Side-chain swaps in a minibinder against an archaeal nucleotidyl transferase domain

The binder covered a helix and neighbouring loop and strand residues of a polymerase nucleotidyl transferase domain-containing protein from Euryarchaeota. This surface ran from basic side chains around a proline, through a patch of leucine and tyrosine, to an acidic edge.

Target sequence: MDEKTVGKVEELLESIAEEEGLELEEVIVFGSRAREDYGEESDIDILIVSEDFVDVSKPKRSRELYLKWDYENLPEPEFICLTPKEFSEKRSRKPHIVRTAAKEGTAIV

Starting binder sequence: NEDEKKVKREKKKARHIFLWYFSYLLEKLAEVDEDDEEKKEIIIKKLQELVSLFQEVMNAENAADAKKAIDNFLKEADKLLDQ

This is the structural model for those sequences.
Amino acid sequence: MDEKTVGKVEELLESIAEEEGLELEEVIVFGSRAREDYGEESDIDILIVSEDFVDVSKPKRSRELYLKWDYENLPEPEFICLTPKEFSEKRSRKPHIVRTAAKEGTAIV
Amino acid sequence: NEDEKKVKREKKKARHIFLWYFSYLLEKLAEVDEDDEEKKEIIIKKLQELVSLFQEVMNAENAADAKKAIDNFLKEADKLLDQ
């Protein structure tokens, strides 16, 4: 993923997080964009870790991220939102998507 | 044109949220005791309502209608999850 796109994603996520009172502890881009094996229309897979997701149901964790995403200037996102506890547990176990993201992803926060 | 692009973006937002909410209700349905038909029926009705709300978003033909349909979808979908 090019440096310009990384910067836009980071700035956008930091802006959304500030508006929502969300502390971003980890932000990891993974999948094809982390491997630089992507087309222009490929989704951007993003793993977000925050203690603020504790006691938030999984479907509501990513809601504002999808609502505030810049679809005009950025690839369509696919979010995985975890607490630090969930991230620690899943990166060493199944499902493999979280473990792969932790091993092969590009951290941007 | 710009209106068509805006409608497309609004529908993308709704699709992501719909899929997460739909999956959550399916998990709740799978957790219901096999003999509790009343609770199963309640969750099935919630799933049906969520689909209907999403269909209104997908049927929108301009950005203003899509935005209105998404606002209604979010409001009513949150009620379905909080019950």

The binder's first helix stretched from target P59 past Y66 and L67 to E76, while its third helix formed salt bridges with target K60 and R63. All structures and binding changes described here were predicted by computation, not observed in experiments. Each step was made from, and compared with, the reference, meaning the best design so far.

The first step, R15G+H16L+L74M, gave a large predicted loss. Binder R15 had formed a salt bridge and H16 a hydrogen bond with target E76, bonds that neither replacement could supply. Their removal may have mattered, but the variant could not be placed reliably on the target.

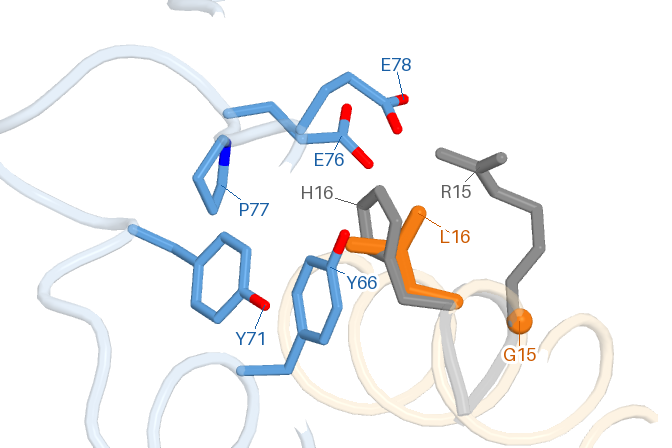
H16L and R15G overlaid on the earlier pose near target Y66 and E76, with old side chains gray, new ones orange and target residues blue. Throughout, dashed lines are the polar contacts of just the one model drawn; the text follows the consensus of the predictions, so the two can differ.

I17Y+W20Y+L74K was a far poorer predicted binder, with no dependable placement. Binder I17 and L74 had rested on target L67, and W20 on target K58 and P59. A bulky tyrosine and a charged lysine may have suited the nonpolar patch badly.

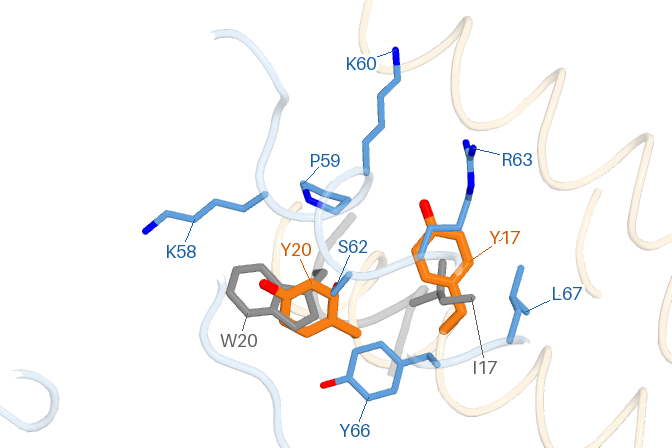
W20Y and I17Y near target K58, P59 and L67.

The predicted effect of K68R+L74V was positive, and this design became the reference. Binder residue 68 made no lasting target contact in either form. The smaller V74 kept target R63 but left L67, while binder I17 gained target Y66 and binder L81 lost its packing. These mixed changes did not clearly explain the gain.

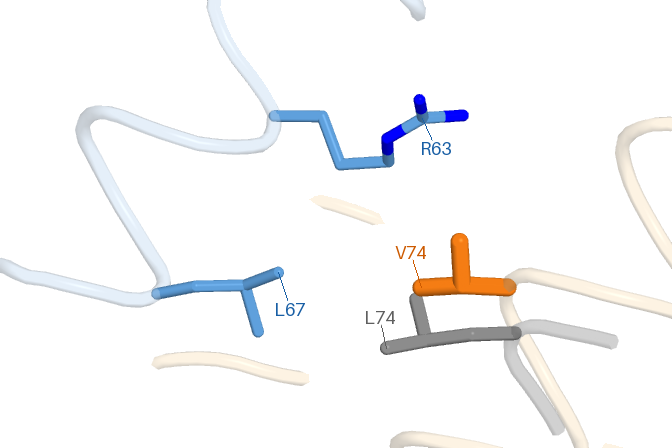
L74V beside target R63 and L67.

L19N+W20S+Y24F was predicted to be helpful, and all three swaps were carried forward. Binder residue 19 stayed off the interface, S20 gave up most of tryptophan's packing, and F24 remained on target P59. Binder H16 gained a hydrogen bond to the backbone of target P77, and binder L81 regained target P59 and K60. Shedding bulk perhaps let the helices settle differently.

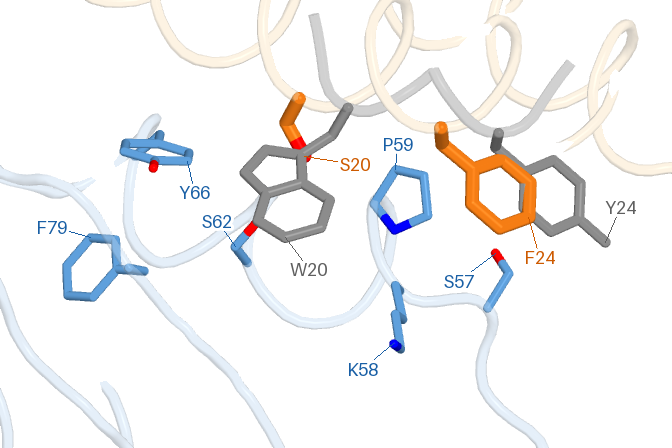
W20S and Y24F near target K58, P59 and S62.

With I17Y+I70L+D78R, the design was far less likely to bind, by the model, and its position was uncertain. Binder D78 had paired with target R63 and lain against K60, so arginine probably brought repulsion. Tyrosine, replacing binder I17 beside target Y66 and L67, may also have been too large.

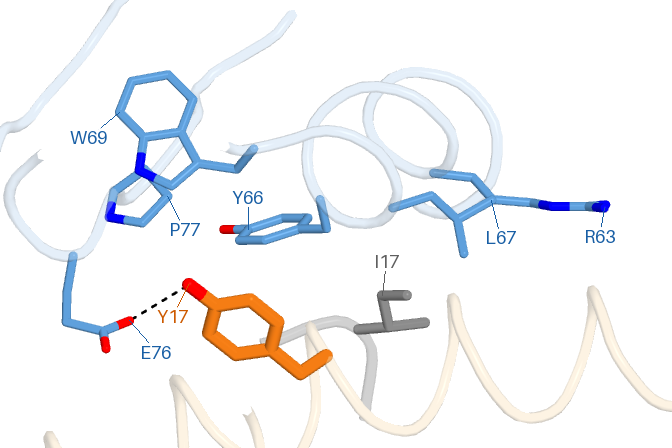
I17Y among target R63, Y66 and L67.

R9A+D78F was predicted to be very harmful. Binder A9 only grazed target Y71 and E72, where arginine had packed. Binder F78 still touched target R63 but could not form the salt bridge, so both ends of the interface gave something up.

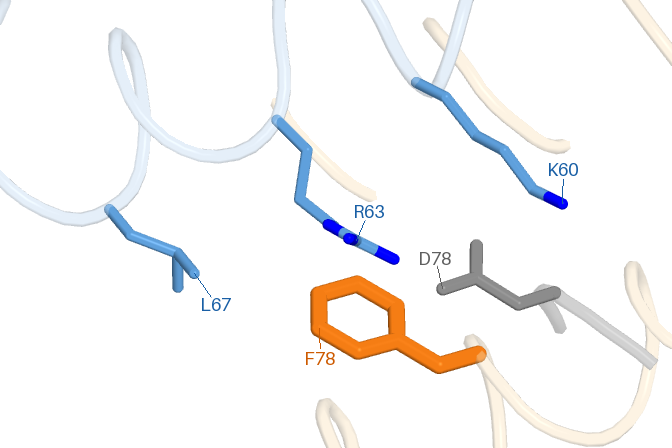
D78F near target K60 and R63.

R9I+I17L+I70L produced a predicted gain and became the reference. Binder I9 kept target Y71 while releasing E72. Binder L17 reached target R63 as well as Y66 and L67, and binder L70 settled against target L67, which isoleucine had only brushed. Leucine's different branching plausibly fitted this patch better, although no swap was tested alone.

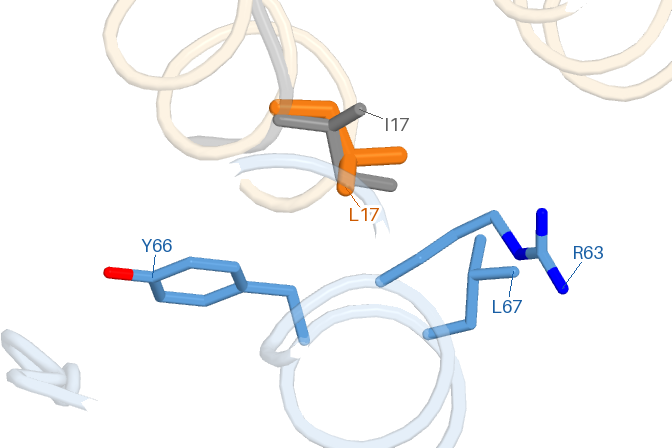
I17L beside target R63, Y66 and L67.

For E27W+L70F+L81Q, the predicted effect was negative. Binder W27 found no stable contact, and F70 stayed on target L67. Binder Q81 traded packing on target P59 for a hydrogen bond to S57. Meanwhile binder K13 lost its hold on target L67, possibly through crowding by the phenylalanine.

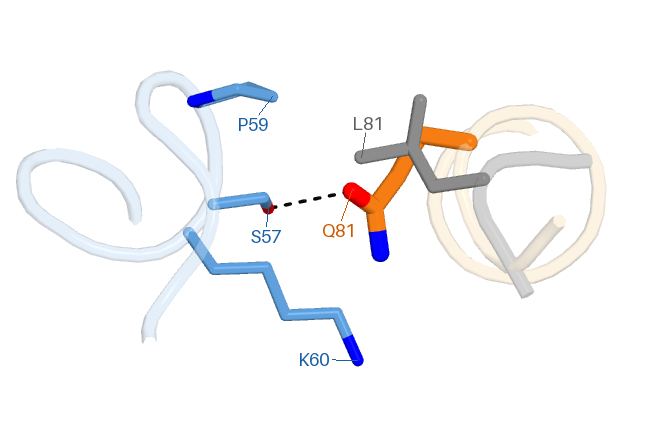
L81Q near target S57, P59 and K60.

S20V+Y21L was predicted to be harmless, without displacing the reference. Binder V20 met target P59 more fully than serine had, and binder L21 preserved tyrosine's contact there. Losses elsewhere, including the bond from binder H16 to target P77, may have offset the added packing.

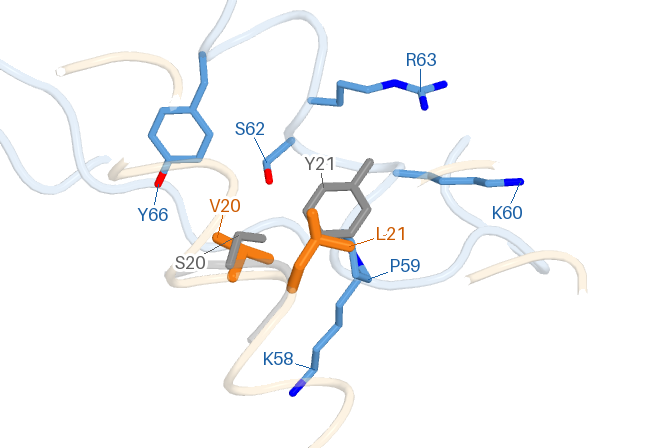
S20V and Y21L around target P59 and S62.

K13L+H16W+L17Q brought a large predicted loss and no trustworthy complex. Binder K13 and H16 had donated hydrogen bonds to the target backbone at L67 and P77, respectively. Leucine could not do so, and tryptophan probably could not match histidine's geometry. Binder Q17 also introduced a polar group where leucine had covered nonpolar surface.

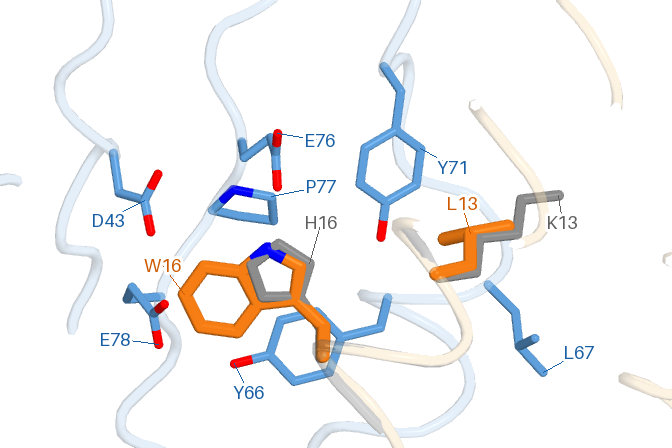
H16W and K13L overlaid on the earlier pose near target Y66, L67, E76 and P77.

By the model, K13F+F24I+D78Q was much less likely to bind. Its new contacts could not be assigned with confidence. The swaps removed the amine bonded to the backbone of target L67, the ring on target P59 and the charge paired with target R63, any of which could have contributed.

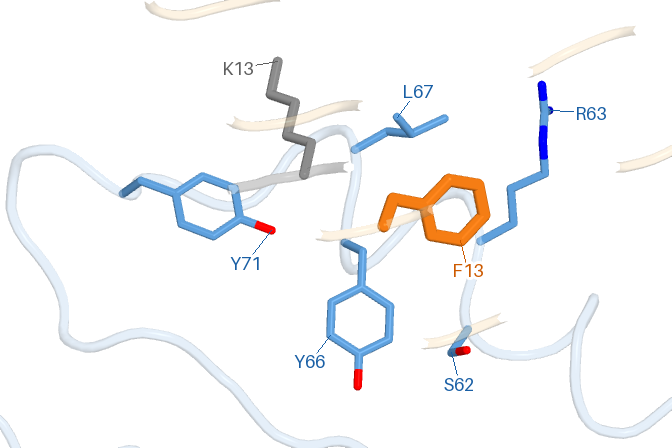
K13F near target Y66, L67 and Y71.

The predicted effect of F24Y+D35T was neutral, and the reference was retained. Either ring at binder position 24 lay against target S57 and P59, suggesting that the hydroxyl mattered little. Binder residue 35 sat in a loop outside the interface.

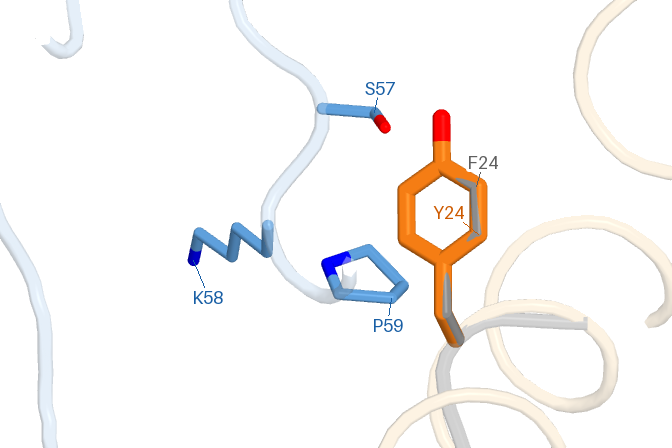
F24Y beside target S57, K58 and P59.

L17A+F24M+L81E made a poorer predicted binder. Alanine lost all of leucine's contacts with target R63, Y66 and L67, and methionine kept target P59 but not S57. Binder E81 gained a hydrogen bond to target S57 and a salt bridge with target K60, which apparently did not compensate for the missing packing.

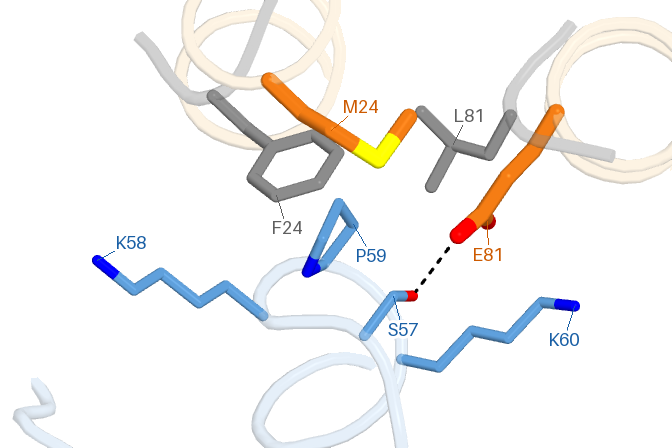
L81E and F24M near target S57, P59 and K60.

K12E+K13E+F24W was predicted to be harmful. At binder position 12, a salt bridge with target E76 gave way to neighbouring negative charges. Binder E13 still lay on target L67 and Y71 but lost the backbone hydrogen bond. These costs probably outweighed any benefit from binder W24 extending onto target K58.

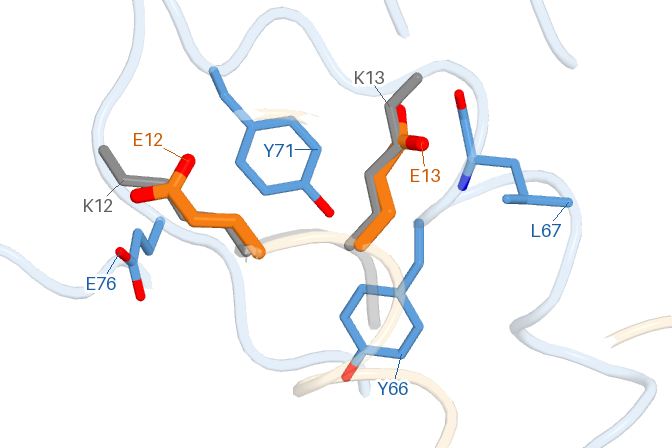
K13E and K12E near target L67, Y71 and E76.

R15L+L70V gave neither a predicted gain nor a loss, and was not kept. Binder R15 by then only skimmed target E76, so leucine had little to forfeit. Binder V70 drew back from target L67, suggesting that close packing from this position was dispensable.

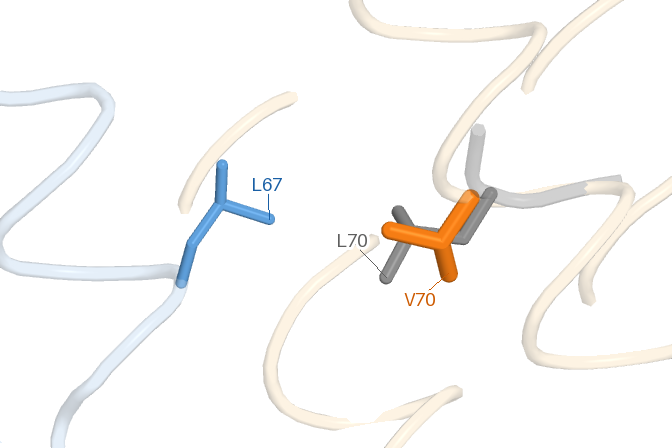
L70V beside target L67.

E10A+D33R+L81V was about as likely to bind, by the model, and the reference stood. Binder residues 10 and 33 had no persistent target contacts. Valine made lighter contact than leucine with target P59 and K60, perhaps balanced by a new salt bridge between binder E27 and target K58.

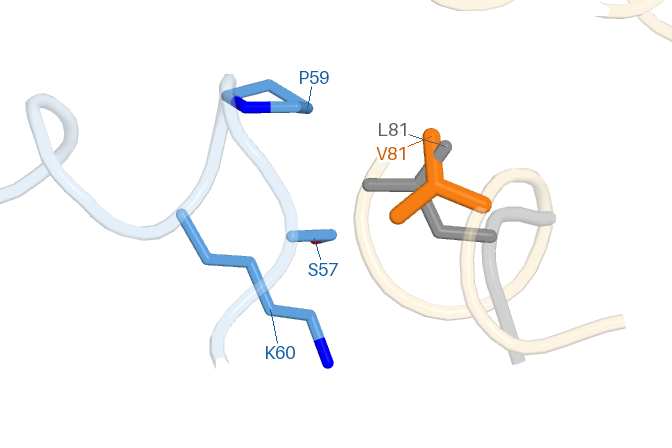
L81V near target S57, P59 and K60.

I9T+K12F+L81H resulted in a predicted loss. Binder T9 stayed on target Y71, while binder F12 kept lysine's packing without its salt bridge to target E76. Binder H81 bonded to target S57 but left P59. Binder H16, L70 and V74 also lost contacts, so no single cause stood out.

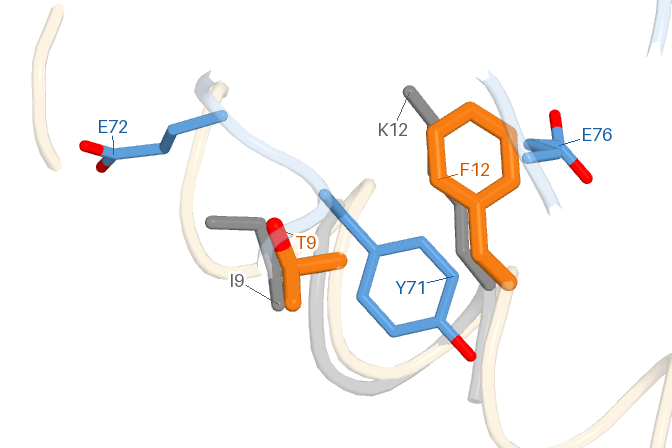
K12F and I9T near target Y71, E72 and E76.

The best design overall was the one reached in the seventh step, a far better predicted binder than the start, with a confidently modelled interface. It carried R9I+I17L+L19N+W20S+Y24F+K68R+I70L+L74V.

Final binder sequence: NEDEKKVKIEKKKARHLFNSYFSFLLEKLAEVDEDDEEKKEIIIKKLQELVSLFQEVMNAENAADAKRALDNFVKEADKLLDQ

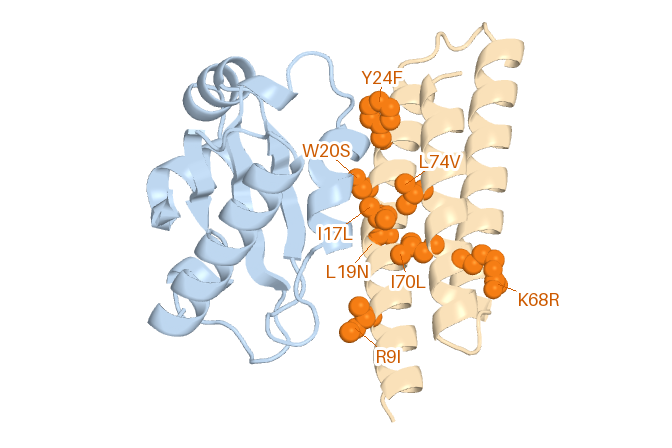
The final complex, with the target pale blue, the binder pale orange and side chains that differ from the start as orange spheres.

The predictions favored a nonpolar centre flanked by specific polar bonds, although grouped swaps left each position's role an inference. At the centre, binder L17 covered target R63, Y66 and L67, supported by binder V74 and by leucine or valine at 70. Around target P59, the preferred binder residues were phenylalanine or tyrosine at 24, a small side chain at 20 and an aliphatic one at 81. Toward the other end, binder I9 lay on target Y71, binder K12 and H16 engaged target E76, and binder K13 and H16 bonded to the target backbone. Binder D78 and the never-varied D82 paired with target R63 and K60.

The predictions argued against replacing binder K12, K13, H16 or D78, and against making position 17 aromatic, polar or very small. Polar residues at binder position 81 repeatedly gained a hydrogen bond to target S57, yet appeared only in poorer predicted binders, which favored keeping the existing packing and charge pairs over trading them for a new bond.